User: The target is the bacterial heat-shock protein Hsp20: MGYYRMNPARGIEEFVKQFQGIADSIEKGITVETGNFSPRLDVTENDANFIVHIELPGVAKSDVKVSVNDEYLMTIEGEKKRSDESNLLRSERVFGAFKRNLQLPETADVEKIKATYNQGVLELTIDKKIPETPKQYEVIIN

The starting design is a 63-residue minibinder: QYYPPLYVRVDSPRNGPRRIRIPDYGRRDVSDDELLAFLEREGLSPREAAVALRQIRHMLRQQ

Predicted structure:
Amino acid sequence: MGYYRMNPARGIEEFVKQFQGIADSIEKGITVETGNFSPRLDVTENDANFIVHIELPGVAKSDVKVSVNDEYLMTIEGEKKRSDESNLLRSERVFGAFKRNLQLPETADVEKIKATYNQGVLELTIDKKIPETPKQYEVIIN
Amino acid sequence: QYYPPLYVRVDSPRNGPRRIRIPDYGRRDVSDDELLAFLEREGLSPREAAVALRQIRHMLRQQ
């Protein structure tokens, strides 16, 4: 009789993968980030789109990169550069590299993402996939 | 070798938005069980902790 004890962490990872399509939407309040600068973001959803707003004040558009991999993981990364340090009397702003991952649900059409950058806010509009209409075939009874 | 710190950002109705610093894992092997226990101690449900764990492991591979 075959019996083995599964590693609990391995089992949890597989459980999460089973729910990725819908669970990623349900767990939208949890993201992971690294770097000295941590841009704040919101994710919203309507019938047609997922919409992400990322606050990047003082970050040049050329210093921001957005990518999505084949597991539908979106990465927003770049660098907030400090431009002038002469005679600094108070320093409350945070600078440096930033990197945040966002798991997109399988209902996202990752080939249809529009990005606009205005007044230090990056807006990503991600189309939802169009559901296929089920084909129906009528059987003729003779 | 220096590894930038990792954070889990949580929007929770109970506790409001907050950021949890993940201990310095760049220099240490940390089991998934230890990380899950840490996250649950910080107030995440078991399901929230599992979601965070997946993202943490992915981010660590990118470092």

How does it sit?

Expert: The binder's first strand pairs with the target's backbone from G29 to E33, and its second helix lies across target residues including I30, V32, L73 and K99. All structures and binding outcomes here come from computation, not measurement.

User: Take R to F at binder position 54, where the second helix hydrogen-bonds to the target's Q103. Is that variant stronger or weaker than the starting baseline?

Expert: Neither, it is predicted to be about on par, so the baseline stays. F54 rests against the target's E71 instead, which suggests the hydrogen bond is replaceable.

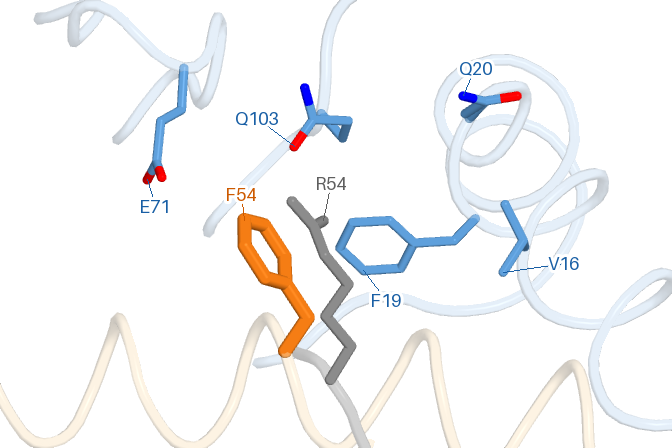
R to F at position 54 near target E71 and Q103, with the old side chain gray, the new one orange and target residues blue. Here and below, any dashes link polar atoms that lie close in one sampled model; the text follows the consensus of the predictions, so the two can differ.

User: Next come R to H at position 19 and M to N at position 59. R19 forms a salt bridge with the target's E33, and M59 nestles among target V32, E33, T34, K99 and N101. Does the pair undermine the baseline?

Expert: Yes, predicted binding is far worse, with no reliable placement on the target. Losing the charge or the long nonpolar side chain could be responsible; this design cannot separate them.

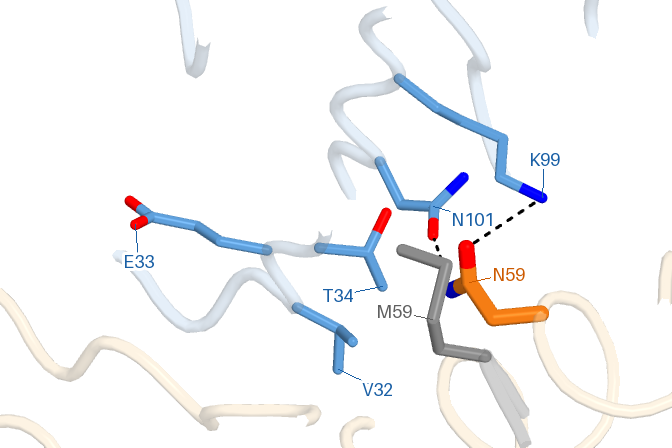
M to N at position 59, with target V32, E33, T34, K99 and N101.

User: Could L to M at position 36 tighten the hold? L36, in the first helix, has no consistent target contact.

Expert: No, the modelled hold stays similar. M36 reaches the target's I12, but that contact apparently adds little.

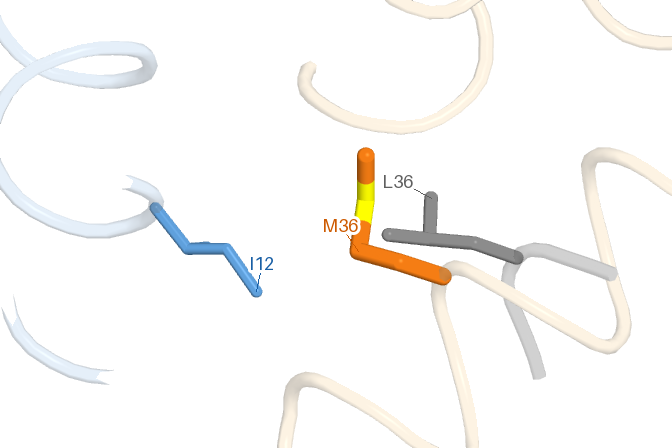
L to M at position 36, with target I12.

User: I need something at least as good as the baseline. Does L to V at position 60, a second-helix residue without a lasting target contact, clear that bar?

Expert: Yes, it is predicted to match the baseline, which stays. V60 also keeps clear of the target, probably explaining the tolerance.

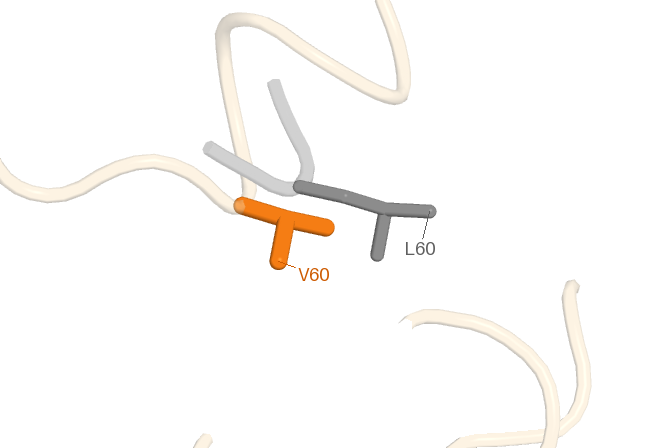
L to V at position 60, with no target residue near enough to show.

User: Back to M59, set against the target's V32 to T34, K99 and N101. Does M to D at position 59 reduce affinity?

Expert: Yes, predicted affinity drops sharply, and the binder finds no dependable position. This mutation stands alone, so it implicates position 59 directly. A short, charged side chain probably cannot fill methionine's space and is costly to shield from water.

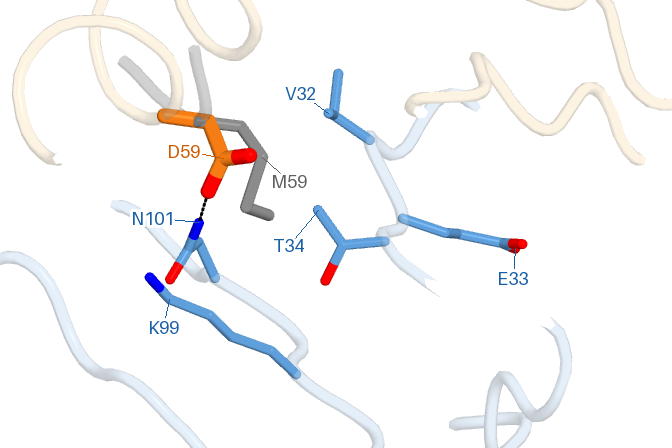
M to D at position 59, with target V32, E33, T34, K99 and N101.

User: D11, in the first strand, pairs backbone to backbone with the target's G29. Does D to R at position 11 compromise binding?

Expert: No, computed binding matches the baseline. R11 keeps the pairing and adds a hydrogen bond to the backbone of target K28. Reversing the charge is probably harmless because the pairing uses main-chain atoms.

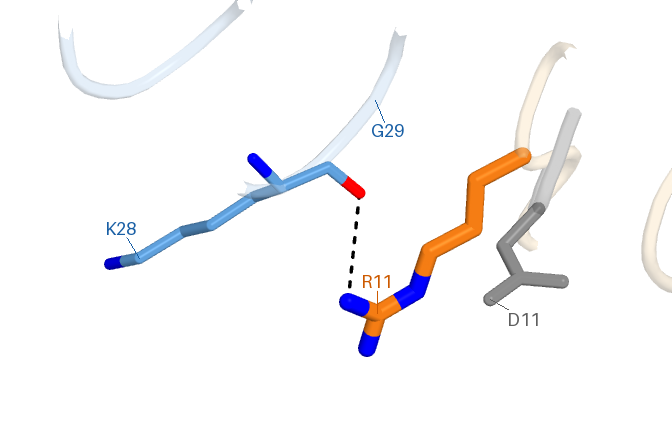
D to R at position 11, with target K28 and G29.

User: Q55, in the second helix, hydrogen-bonds to the backbone of target I30 and V32 and leans on V32. Is Q to L at position 55 stronger or weaker?

Expert: Much stronger in the prediction, and it becomes the baseline. L55 settles against target I30, T31 and V32, with a backbone hydrogen bond to N101, while binder I56 eases off V32. Covering this largely nonpolar patch with leucine seems worth more than glutamine's hydrogen bonds.

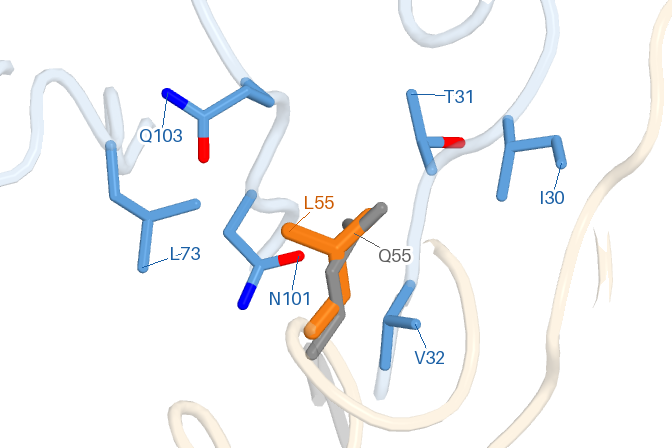
Q to L at position 55, with target I30, T31, V32, L73, N101 and Q103.

User: Y7, in the first strand, pairs its backbone with the target's E33. Does Y to G at position 7 undermine the baseline?

Expert: Yes, it is expected to bind far worse, and its placement becomes uncertain. Glycine can make the same backbone bond, but removing the ring and adding flexibility may unsettle the strand.

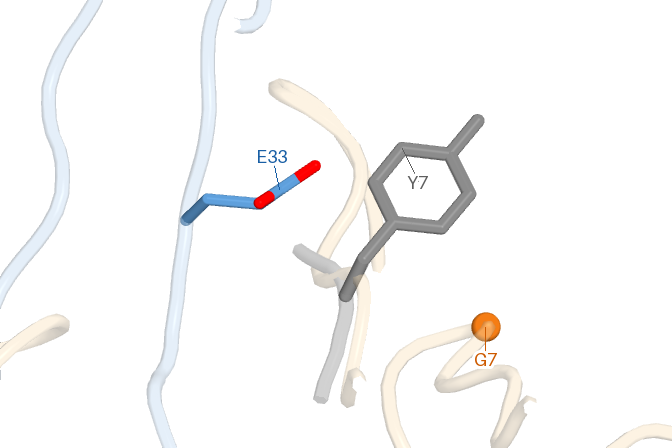
Y to G at position 7, overlaid on the earlier design's pose, with target E33.

User: Now L to I at position 6 with Q to M at position 62. L6, in a loop, touches target T34; Q62, late in the second helix, lies along target K99 and hydrogen-bonds to it. Could these tighten the hold?

Expert: Yes, the modelled hold is tighter, and both mutations join the baseline. I6 only grazes target V32 to T34, M62 lies against T75 and K99, and binder P4 gains contacts with T34 and G35. Methionine may suit lysine's nonpolar stem, but neither mutation can be credited alone.

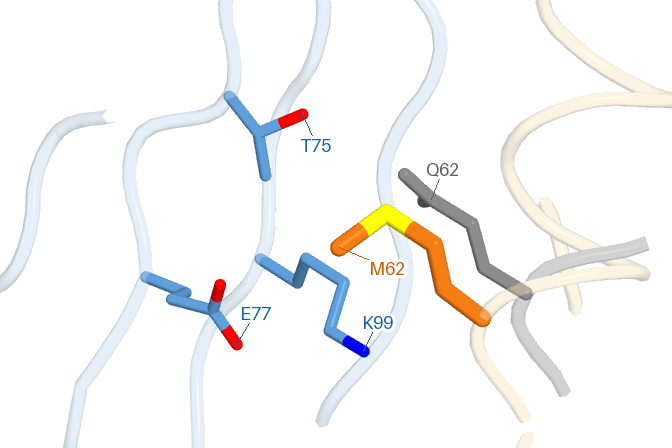
Q to M at position 62, with target T75, E77 and K99.

User: Consider E to V at position 40 with M to F at position 59. E40, in the first helix, brushes target M6; M59 contacts target V32 to T34, K99 and R100. Does this design meet the baseline?

Expert: No, it is predicted to fall far short. V40 has no regular contact. F59 occupies much the same site, but binder R9, V10 and R54 lose contacts with target S38, I30 and E71, respectively. The rigid ring may displace the binder, though the mutation at 40 could also contribute.

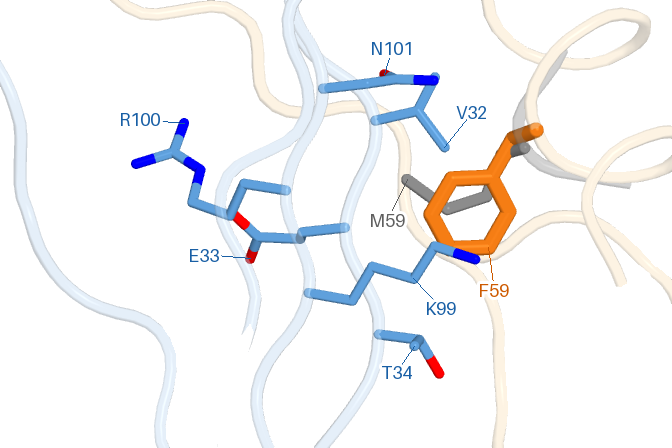
M to F at position 59, with target V32, E33, T34, K99, R100 and N101.

User: L44, in a loop, just skims the target's I30. Does L to F at position 44 reduce affinity?

Expert: No, predicted affinity is essentially unchanged. F44 presses on I30, while binder V10 and V51 lose touch with it and other contacts shift. The gains and losses seem to cancel.

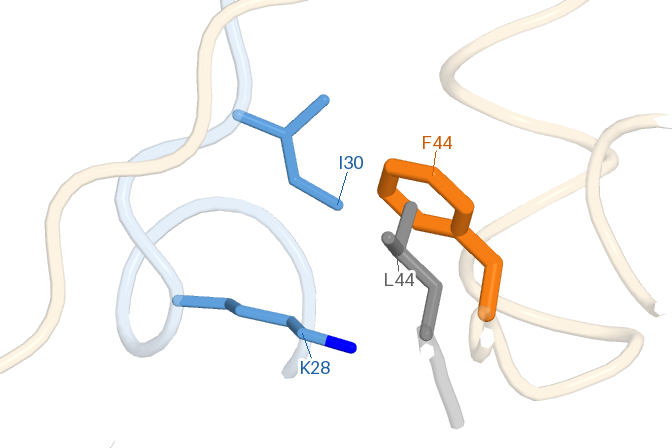
L to F at position 44, with target K28 and I30.

User: What about Y to F at position 7 with I to V at position 56? Y7 pairs with target E33, and I56, in the second helix, lightly touches target V32. Do they compromise binding?

Expert: No, the computed result is level with the baseline, which stays. F7 preserves the pairing and V56 sits against V32. Tyrosine's hydroxyl looks dispensable, at least in this combination.

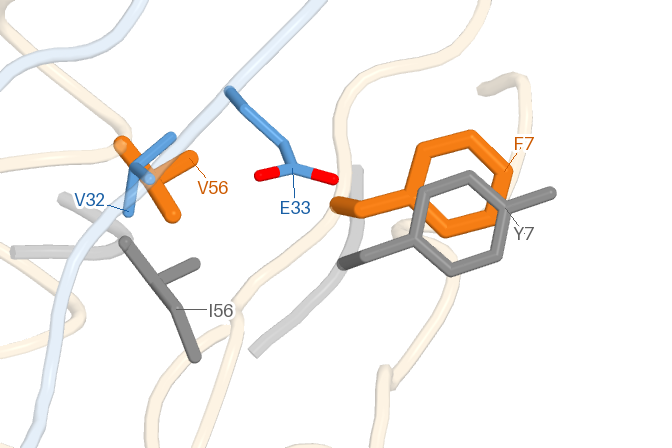
Y to F at position 7 and I to V at position 56, with target V32 and E33.

User: And Y to K at position 7, again where the backbone pairs with target E33: stronger or weaker?

Expert: Far weaker by prediction, with no trustworthy bound arrangement, although lysine could attract E33. Since glycine and lysine both fare poorly while phenylalanine is tolerated, the aromatic ring probably matters, perhaps by supporting the binder's own structure. The backbone contact alone does not explain it.

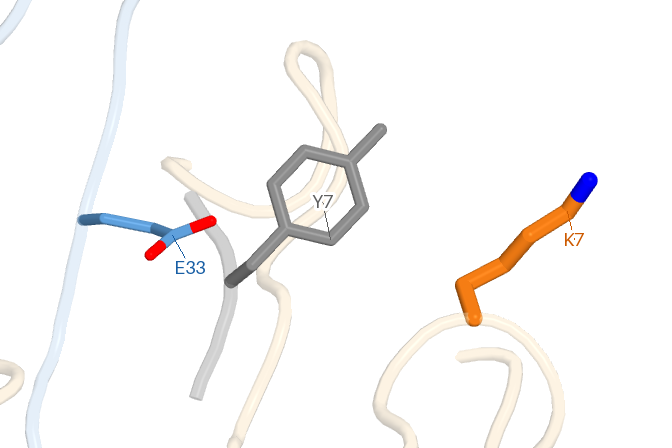
Y to K at position 7, overlaid on the earlier design's pose, with target E33.

User: H58, in the second helix, rests on the target's L73. Does H to E at position 58 undermine the baseline?

Expert: No, it is predicted to build on it, and becomes the new baseline. E58 makes only faint contact with target N101. Further along, binder R47 gains a salt bridge to target E27 and contact with K28, and binder V51 meets target A23. The benefit may be indirect, through a reseated helix.

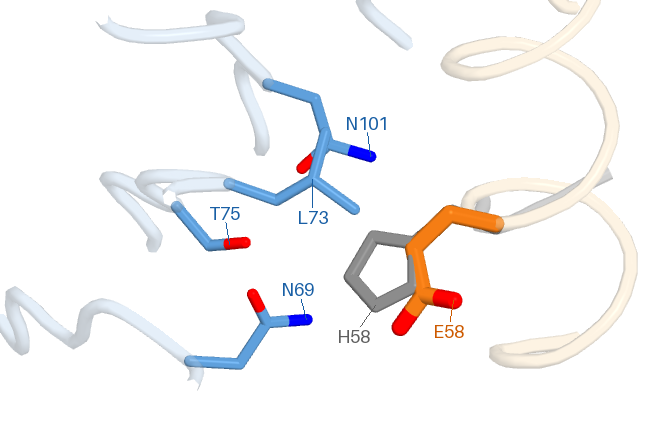
H to E at position 58, with target N69, L73, T75 and N101.

User: R9, in the first strand, pairs with target T31, forms a salt bridge with E33 and hydrogen-bonds to S38, but sits near the target's positive R40 and R100. Could R to W at position 9 tighten the hold?

Expert: No, the expected hold is looser. W9 keeps the pairing, hydrogen-bonds to E33 and lies against R40 and R100, but its salt bridge and S38 bond are gone, as is binder R47's bridge to target E27. Arginine's polar contacts apparently outweigh the nearby repulsion.

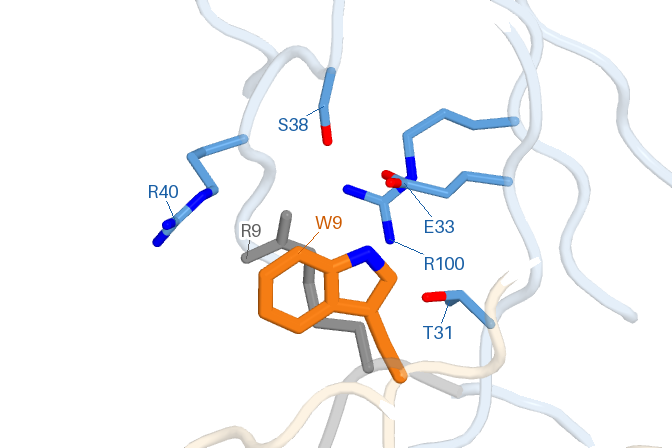
R to W at position 9, with target T31, E33, S38, R40 and R100.

User: Take D to E at position 33 with E to H at position 48. Binder D33, in the first helix, grazes target I12; E48, in the second, lies on target K28 and I30. Is this at least as good as the baseline?

Expert: No, it falls far below in the prediction. Binder E33 contacts I12, H48 keeps only I30, and binder R47 and V51 lose contact with target K28 and D24, respectively. Removing a negative charge beside K28 may hurt, but neither mutation is tested alone.

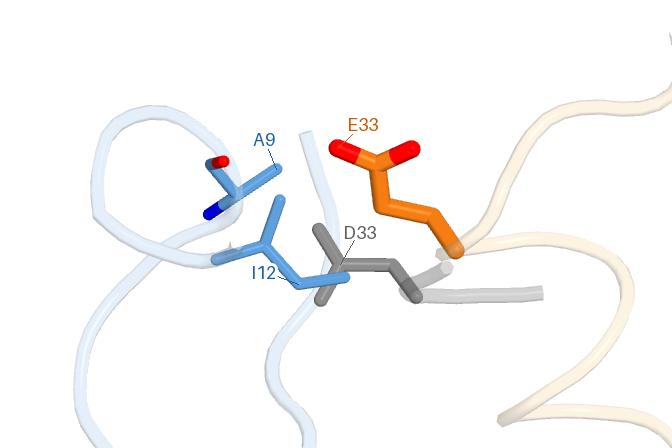
D to E at binder position 33, with target A9 and I12.

User: Which design is best overall?

Expert: The one carrying L to I at position 6, Q to L at position 55, H to E at position 58 and Q to M at position 62. It is predicted to bind far better than the start, with a confidently modelled interface: QYYPPIYVRVDSPRNGPRRIRIPDYGRRDVSDDELLAFLEREGLSPREAAVALRLIREMLRMQ

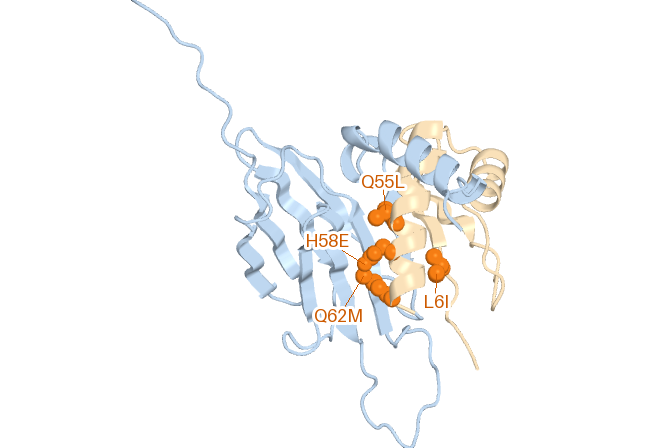
The whole final complex, with the target pale blue, the binder pale orange and side chains that differ from the start as orange spheres.

User: What does this target want from a binder?

Expert: The predictions favor a strand paired with target G29 to E33, with an aromatic residue at binder position 7 and arginine at 9. Beside it, they favor a helix presenting nonpolar side chains around target V32: leucine at binder position 55, the clearest gain, and methionine at 59. Glutamate at 58 helps, perhaps indirectly, while I6 and M62 are supported only as a pair.

Binder positions 11, 36, 44, 54 and 60 tolerate the substitutions tried. The predictions argue against glycine or lysine at 7, tryptophan at 9 and aspartate at 59. Asparagine or phenylalanine at 59, and replacing R19 or E48, are also suspect, though each appears only alongside another mutation.